# Maturing an Antibody Fv Against an Acyl Carrier Protein, One Variant at a Time

The target is an acyl carrier protein from Clostridia, a small helical protein that carries growing chains in fatty acid synthesis.

Target sequence: MELEKIREILVEQLGVSEDEIDLNSSLTDDLGADSLDLVELVMAMEQEFDIEIHDEDAENIQTVGDAVNYVKEKAL

Starting antibody Fv, heavy-chain and light-chain variable domains: VH: EVQLVESGGSVVQPGRALRLSCAASGITSRVLDSYWVRQAPGKGLEWLGVILDIISSAYYADSVKGRFTISRDNSKNTLYLQMNSLRIEDTAVYYCAKRLRDEEDPHNYTTVWGQGTTVTVSS VL: QSVLTQPRSVSGSPGQSVTISCTGTSSDVRLLRRVSWYQQHPGKAPKFMIYDVSKRPSGVPDRFSGSKSGNTASLIISGLQAEDEADYYCSSFAGGFALVFGGGTQLTVL

The predicted pose of the binder on its target:
Amino acid sequence: MELEKIREILVEQLGVSEDEIDLNSSLTDDLGADSLDLVELVMAMEQEFDIEIHDEDAENIQTVGDAVNYVKEKAL
Amino acid sequence: EVQLVESGGSVVQPGRALRLSCAASGITSRVLDSYWVRQAPGKGLEWLGVILDIISSAYYADSVKGRFTISRDNSKNTLYLQMNSLRIEDTAVYYCAKRLRDEEDPHNYTTVWGQGTTVTVSS
Amino acid sequence: QSVLTQPRSVSGSPGQSVTISCTGTSSDVRLLRRVSWYQQHPGKAPKFMIYDVSKRPSGVPDRFSGSKSGNTASLIISGLQAEDEADYYCSSFAGGFALVFGGGTQLTVL
Repeated sequence: MELEKIREILVEQLGVSEDEIDLNSSLTDDLGADSLDLVELVMAMEQEFDIEIHDEDAENIQTVGDAVNYVKEKAL
Repeated sequence: EVQLVESGGSVVQPGRALRLSCAASGITSRVLDSYWVRQAPGKGLEWLGVILDIISSAYYADSVKGRFTISRDNSKNTLYLQMNSLRIEDTAVYYCAKRLRDEEDPHNYTTVWGQGTTVTVSS
Repeated sequence: QSVLTQPRSVSGSPGQSVTISCTGTSSDVRLLRRVSWYQQHPGKAPKFMIYDVSKRPSGVPDRFSGSKSGNTASLIISGLQAEDEADYYCSSFAGGFALVFGGGTQLTVL
């Protein structure tokens, strides 16, 4: 499941606990990501899921759920 | 060798607009993000905003939000700063900077700065 | 906008060590997580010296080092040389996507 992989990335990158992460979590406001963290997250997602994340898609990734949904769409 | 060259700085009156350019050359590694930073005469560095090169999202300092816009043209390897409604306090040297992923260790990065371009706003 | 406080000036003699401090005005532990340091000689663009608190970019001498303790980051310059005379700025993220610079420290080598 893409959620579990994204949760693992966020725990490793941000030092948050798994319990702090749900689909509605805001990457910046709830999990404390800064602009560098967002760049690193996008890069980690590209590497983990072997995808390329383009501008028109990435601007809508603000919550954990947005990231999960994006990866699910690209995996198809 | 990565080089950033700013251009477009000039002397303008308050209320006018100006567009700065930052031309990049020699980039061989992934660009993580790009910044505009200014330095008023005799003052320190002030961050103006960032564009996340991977996702093309731009974010701005409160001091310039709504007046300045960061954009890019990837076909020309050029970053832009559109400055509207210029004020006397916008007088500064304007630098662009890019953060590049290290070629040998992806957990590392380097930041390259341009030489700056001077904007003078006076009536 | 100075959420990062630096002393206005420090001085040292050739061969000595100096420390330049960068103190956050907030207790937010994320404020100093990714501290960077820049060196700027008069009329020149800033030069990237330290990032992620203590990492040195390629080409920066190992006499430049960085550390953090509590709410204060430090740039340490050992074996001080005349060309180290410059302004030094710390920077970090101040919540969300805002990057901030400290006010700068003038280093004089006597």

Residues are numbered sequentially along each chain as shown, not by an antibody scheme.

The site mixes two kinds of surface. Target Asp34, Asp37, Glu40, Asp55 and Glu59 make it acidic, while Leu36, Leu38, Val39, Val42, Met43 and Ala58 offer greasy contacts. In the starting design, light-chain Arg33 and Arg34 form salt bridges with target Asp34 and Asp37. Heavy-chain Leu32, Leu52, Ile54 and Ile55 cover the hydrophobic part, and light-chain Phe93 and Phe97 lie near target Asp34.

Structures and binding changes alike are a model's predictions; nothing here was measured. Each variant is compared with the working design, the best one so far, and replaces it only if it is predicted to bind better.

## Heavy-chain Arg99Tyr + light-chain Arg34Ile

This pair brings a large predicted loss, so the working design stays as it was. Heavy-chain Arg99, in CDR-H3, rests against target Leu36. Light-chain Arg34, in CDR-L1, touches the same leucine and pairs with target Asp34 and Asp37. The variant gives no reliable pose, so its new contacts are unknown. Isoleucine cannot replace arginine's charge, which may contribute, but the pair leaves the two changes unseparated.

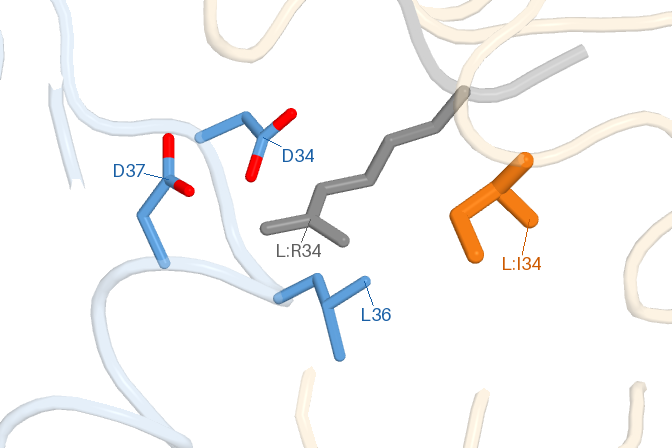
Light-chain Arg34Ile, with the old side chain in gray, the new one in orange, and target Asp34, Leu36 and Asp37 in blue. Each close-up shows one of several predicted models, with close polar atoms joined by dashes; the description keeps to bonds found in a majority of the models.

## Heavy-chain Ser56Arg

Predicted affinity is about the same, and the change is not carried forward. Ser56, in CDR-H2, only grazes target Asp55; arginine lies firmly against it. Heavy-chain Arg30 also gains contact with target Met43, while light-chain Phe97 loses its contact with Asp34. A positive charge suits an acidic neighbor, but any benefit is perhaps offset by what is lost elsewhere.

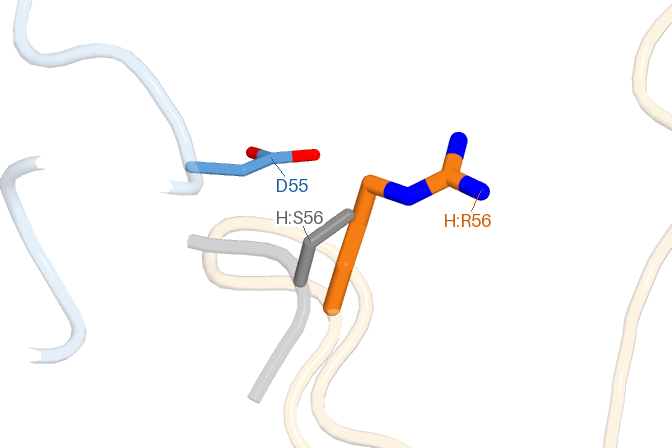
Heavy-chain Ser56Arg beside target Asp55.

## Heavy-chain Ile54Val + Ile55Glu + Ser56Pro + light-chain Phe97Ile

The modelled interface deteriorates sharply, and all four changes are dropped. Before them, heavy-chain Ile54 covers target Val39, Val42 and Met43, and Ile55 covers Val42 and Ala58. Light-chain Phe97, in CDR-L3, reaches Thr28, Asp34, Ser35 and Leu38. No trustworthy pose shows what replaces these contacts. Putting charged glutamate where isoleucine met greasy residues is a plausible part of the problem, though no single change can be blamed.

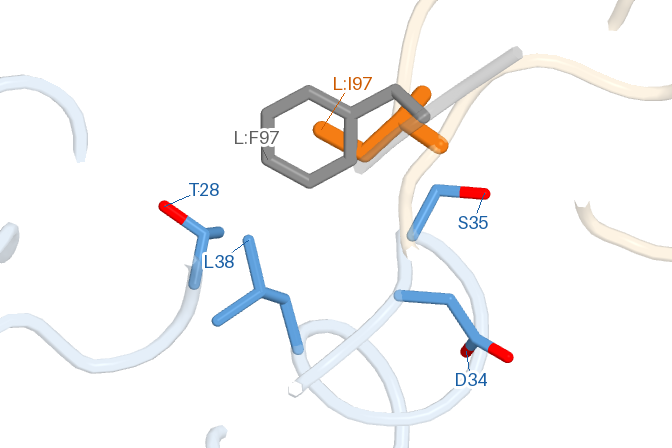
Light-chain Phe97Ile, laid onto the earlier design's pose, with target Thr28, Asp34, Ser35 and Leu38.

## Light-chain Phe97Pro + Ala98Arg

This variant comes out ahead in the prediction and becomes the working design. Proline at 97 keeps only the contact with target Thr28, and residue 98 has no steady target contact before or after. The whole pose shifts, however. Heavy-chain Arg30 exchanges its salt bridge with target Glu46 for one with Asp55, Ile55 reaches Leu38, and Ser56 settles on Glu59. Contacts from heavy-chain Arg101 to Met43 and light-chain Phe93 to Leu36 disappear. The smaller proline may allow this rearrangement, but the pair does not show which change matters.

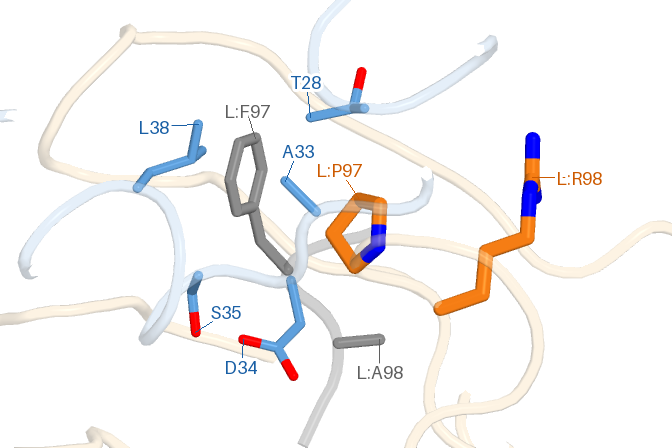
Light-chain Phe97Pro and Ala98Arg, with target Thr28, Ala33, Asp34, Ser35 and Leu38.

## Heavy-chain Asp33Thr + His107Glu + Tyr109Met + light-chain Gly96Thr

The model predicts a loss, and the working design is kept. Heavy-chain Asp33, in CDR-H1, hydrogen-bonds to target Ser35 and lies against it. In CDR-H3, His107 sits at the edge of target Glu40 and Tyr109 covers Leu36. Light-chain Gly96 skirts Thr28, Gly32, Ala33 and Asp34. The new pose is too uncertain to read. Glutamate at 107 would place negative charge near Glu40, one possible cost among four changes.

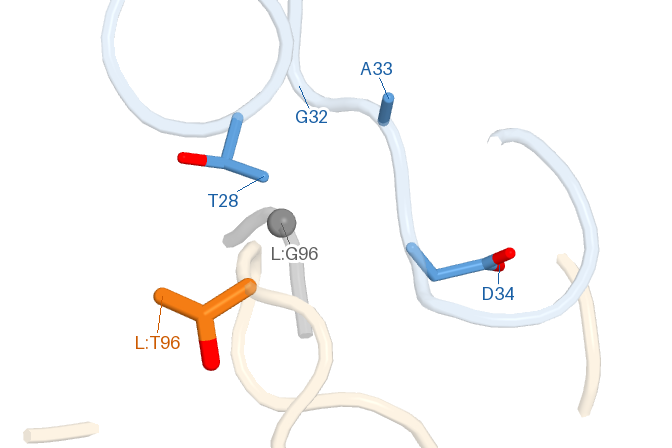
Light-chain Gly96Thr beside target Thr28, Gly32, Ala33 and Asp34.

## Light-chain Arg34Ile

Alone and in the new working design, this change still gives a large predicted loss; arginine stays. Arg34 holds salt bridges with target Asp34 and Asp37 and also covers Asp34 and Leu36. The model cannot place the variant reliably, but the likely reason is plain: isoleucine is greasy enough for Leu36 yet has no charge to offer the two aspartates. Here no companion change shares the blame.

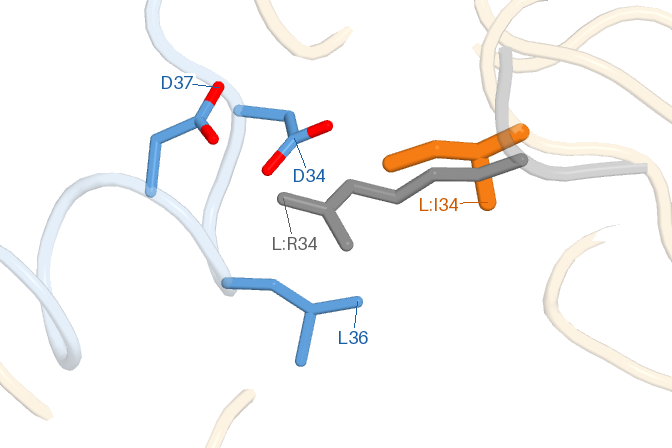
Light-chain Arg34Ile, laid onto the earlier design's pose, with target Asp34, Leu36 and Asp37.

## Heavy-chain Leu32Ile

Far more likely to bind, by the model, this variant becomes the working design. Leu32, in CDR-H1, touches target Leu36 and Val39; isoleucine keeps both and adds Ser35. Nearby, heavy-chain Arg30 lies against Asp55, Ile54 reaches Ala58 and Ile55 reaches Gln62, while a hydrogen bond from Ser57 to Gln62 is lost. Both side chains are greasy and equal in size, so the branched shape of isoleucine probably fits this spot better.

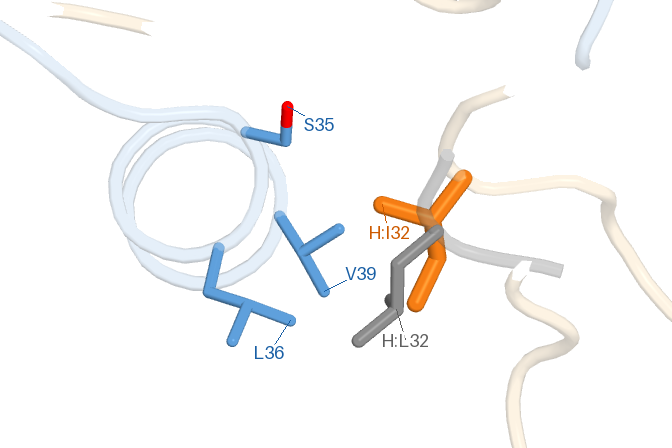
Heavy-chain Leu32Ile with target Ser35, Leu36 and Val39.

## Heavy-chain Ile32Ser + Ser56Glu

Predicted affinity is lower, and neither change is kept. Serine at 32 leaves only glancing contact with target Ser35, Leu36 and Val39, where isoleucine sat snugly. Glutamate at 56 presses against target Glu59, bringing two negative charges close together. Heavy-chain His107 trades its hydrogen bond with Glu40 for simple contact, and light-chain Phe93 lets go of Ser35. Lost greasy contact and charge repulsion could both contribute; the pair cannot apportion them.

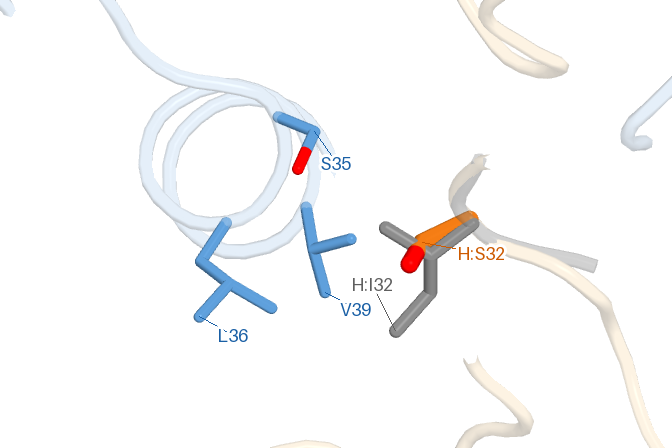
Heavy-chain Ile32Ser with target Ser35, Leu36 and Val39.

## Light-chain Gly95Lys

The prediction hardly moves, so the working design keeps its glycine. Gly95, in CDR-L3, has no steady contact with the target, and lysine there only brushes Asp29. Meanwhile, heavy-chain Arg72 loses a salt bridge with target Glu59. Opposite charges alone add little if the new side chain never engages closely, which may be the case here.

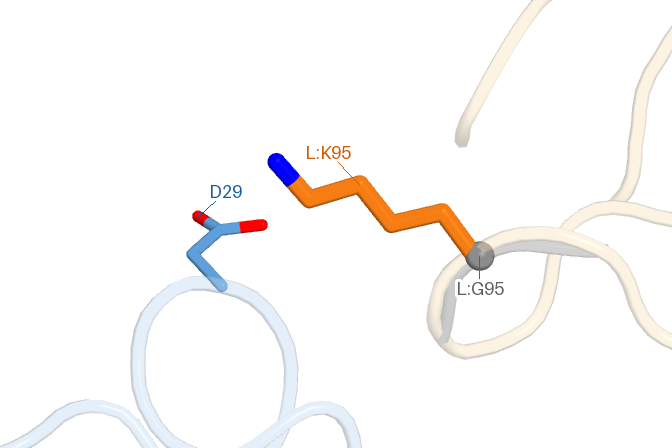
Light-chain Gly95Lys beside target Asp29.

## Heavy-chain Arg30Tyr + Asp33Tyr + Ser57Asn + Pro106Asp

This variant falls far behind in the prediction and is set aside. Heavy-chain Arg30 forms a salt bridge with target Asp55, and its side chain hydrogen-bonds to the backbone of Ile53. Asp33 hydrogen-bonds to Ser35, Ser57 grazes Gln62, and Pro106, in CDR-H3, covers Met43. What follows the four changes cannot be read from the model's uncertain pose. Tyrosine has no positive charge to pair with Asp55, a likely cost, but not one this group isolates.

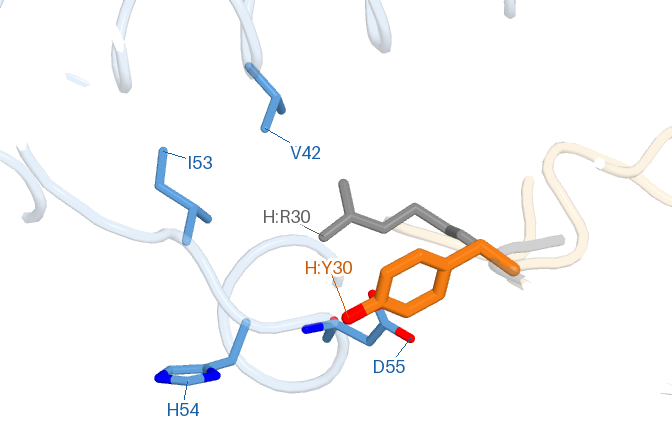
Heavy-chain Arg30Tyr, laid onto the earlier design's pose, with target Val42, Ile53, His54 and Asp55.

## Light-chain Arg30Tyr + Pro97Tyr

A large predicted loss follows, and the working design is unchanged. Light-chain Arg30, in CDR-L1, pairs with target Asp37 and hydrogen-bonds to the backbone of Gly32, while Pro97 rests on Thr28. The variant's contacts cannot be assigned with confidence. Losing arginine's charge near Asp37 may hurt, and tyrosine at 97 is much bulkier than proline; the two effects remain tangled.

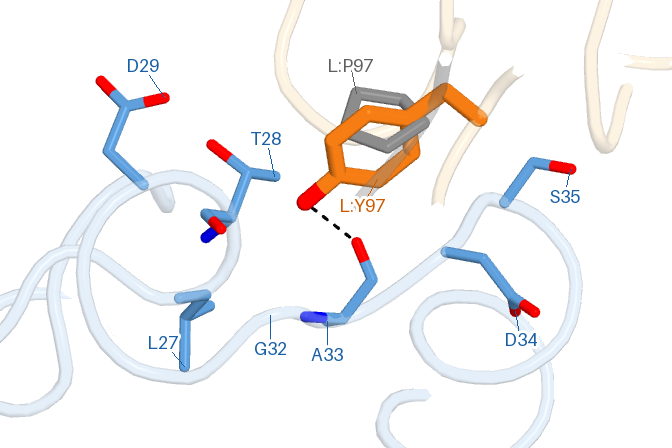
Light-chain Pro97Tyr with target Leu27, Thr28, Asp29, Gly32, Ala33, Asp34 and Ser35.

## Heavy-chain Ile32Leu + light-chain Gly96Ile

The modelled interface deteriorates greatly, so both original residues remain. Heavy-chain Ile32 covers target Ser35, Leu36 and Val39, and light-chain Gly96 skirts Thr28, Gly32, Ala33 and Asp34. No dependable pose is available for the variant. Leucine at 32 reverses a change that gave a large predicted gain alone, which probably explains part of the loss. Bulk at 96 may add to it.

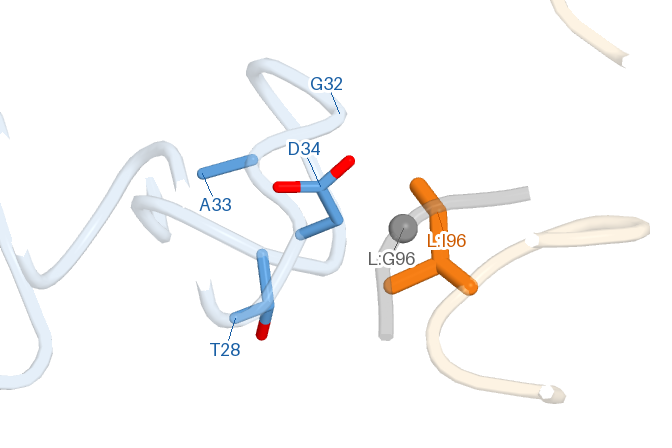
Light-chain Gly96Ile with target Thr28, Gly32, Ala33 and Asp34.

## Heavy-chain Asp33Glu + light-chain Pro97Phe

By the model, this variant is far less likely to bind, and it is not adopted. Glutamate at 33 keeps the hydrogen bond to target Ser35 but not the close contact. Phenylalanine at 97 covers Thr28, Asp34, Ser35 and Leu38, more than proline does. Elsewhere, heavy-chain Ile54 leaves Ala58, Tyr59 loses a hydrogen bond to Thr28, and Arg72 loses its salt bridge with Glu59. The longer glutamate may fit less well, but the contacts do not settle which change costs more.

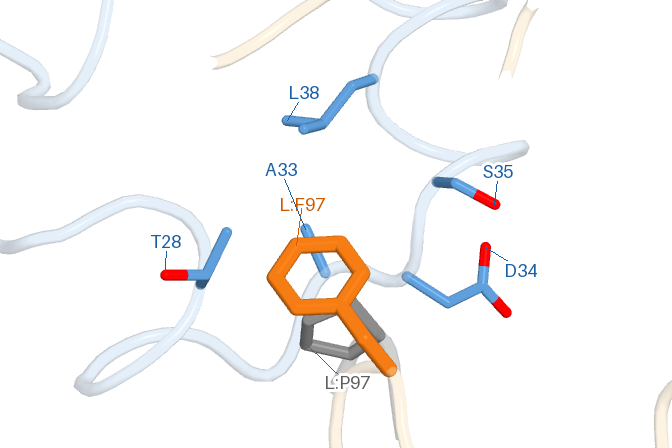
Light-chain Pro97Phe with target Thr28, Ala33, Asp34, Ser35 and Leu38.

## Heavy-chain Tyr109Ala + light-chain Gly96Arg

Another large predicted loss leaves the working design in place. Alanine at 109 still touches target Leu36, though it is far smaller than tyrosine. Arginine at 96 gives up the glancing contacts of glycine for a slight one with Asp29. Heavy-chain Arg99 also leaves Leu36, Ile54 leaves Ala58, and Arg72 loses its salt bridge with Glu59. Less surface over Leu36 is a reasonable partial explanation, with the two changes unseparated.

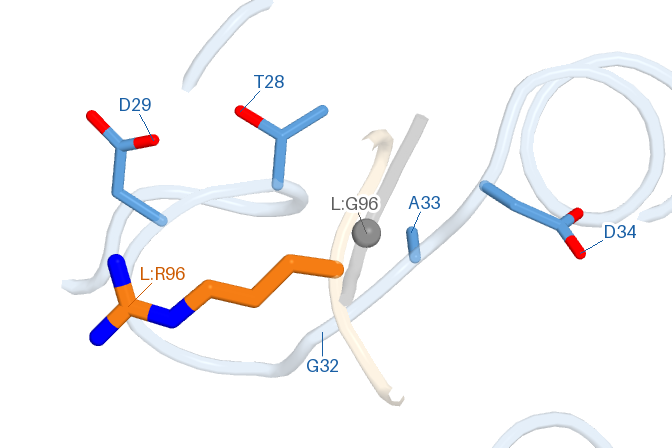
Light-chain Gly96Arg with target Thr28, Asp29, Gly32, Ala33 and Asp34.

## Heavy-chain Leu52Val + Asp53Glu + Ile54Leu + light-chain Val35Leu

The modelled interface improves, and all four changes enter the working design. Valine at 52 settles on target Ser35, where leucine only grazed Thr28, Ser35 and Leu38. Leucine at 54 keeps Leu38 and Ala58 but gives up Val39, Val42 and a backbone hydrogen bond with Glu59. Heavy-chain residue 53 loses its slight contact with Glu59, and light-chain residue 35 touches nothing steadily in either form. Light-chain Arg30 gains Leu14, while heavy-chain Arg30, Ile32 and Ile55 each lose a contact. This tally does not explain the gain, and no one change can be credited.

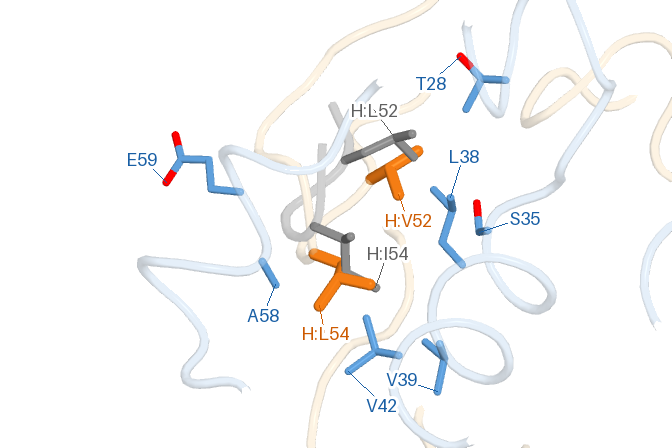
Heavy-chain Ile54Leu and Leu52Val with target Thr28, Ser35, Leu38, Val39, Val42, Ala58 and Glu59.

## The final design

The last working design is the overall best, with a large predicted gain over the start and a confidently modelled interface.

Final heavy-chain and light-chain sequences: VH: EVQLVESGGSVVQPGRALRLSCAASGITSRVIDSYWVRQAPGKGLEWLGVIVELISSAYYADSVKGRFTISRDNSKNTLYLQMNSLRIEDTAVYYCAKRLRDEEDPHNYTTVWGQGTTVTVSS VL: QSVLTQPRSVSGSPGQSVTISCTGTSSDVRLLRRLSWYQQHPGKAPKFMIYDVSKRPSGVPDRFSGSKSGNTASLIISGLQAEDEADYYCSSFAGGPRLVFGGGTQLTVL

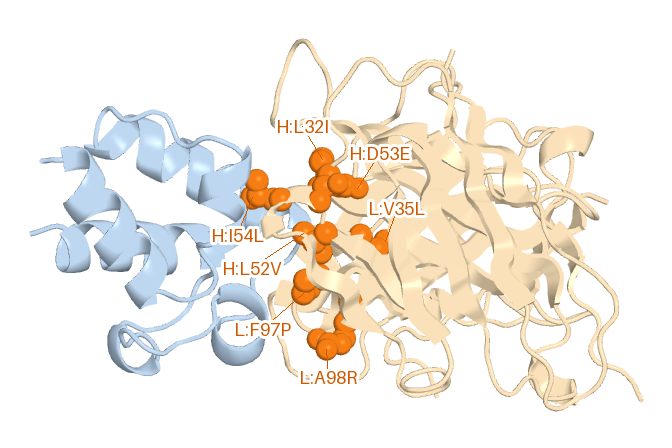
The whole final complex, with the target in pale blue, the binder in pale orange, and side chains that differ from the start as orange spheres.

## What this target wants from a binder

The predictions favor positive charge facing the acidic patch. Light-chain Arg34 has the clearest support, since replacing it alone costs much predicted affinity. Light-chain Arg33, also paired with target Asp34 and Asp37, was never varied. Heavy-chain Arg30, facing Asp55, and light-chain Arg30, near Leu14 and Gly32, look worth keeping, though each was changed only in company. Extra positive charge is no guarantee: heavy-chain Ser56Arg and light-chain Gly95Lys change little.

Over the greasy surface, heavy-chain position 32 favors isoleucine, and the advantage over leucine is isolated. Heavy-chain positions 52, 54 and 55 appear to suit aliphatic side chains, with valine at 52 and leucine at 54 arriving in a favorable group. Tyrosine at 109 covers Leu36, and both variants that replace it lose, always with other changes present.

Heavy-chain Asp33 is best kept for its contact with Ser35, on similarly shared evidence. At light-chain position 97, proline belongs to a predicted gain, while isoleucine, tyrosine and phenylalanine all appear in losing groups. Glycine at 96 is also the cautious choice, since threonine, isoleucine and arginine each accompany a loss. Finally, the predictions advise against adding negative charge near target Glu40 or Glu59, though that warning too rests on combined changes.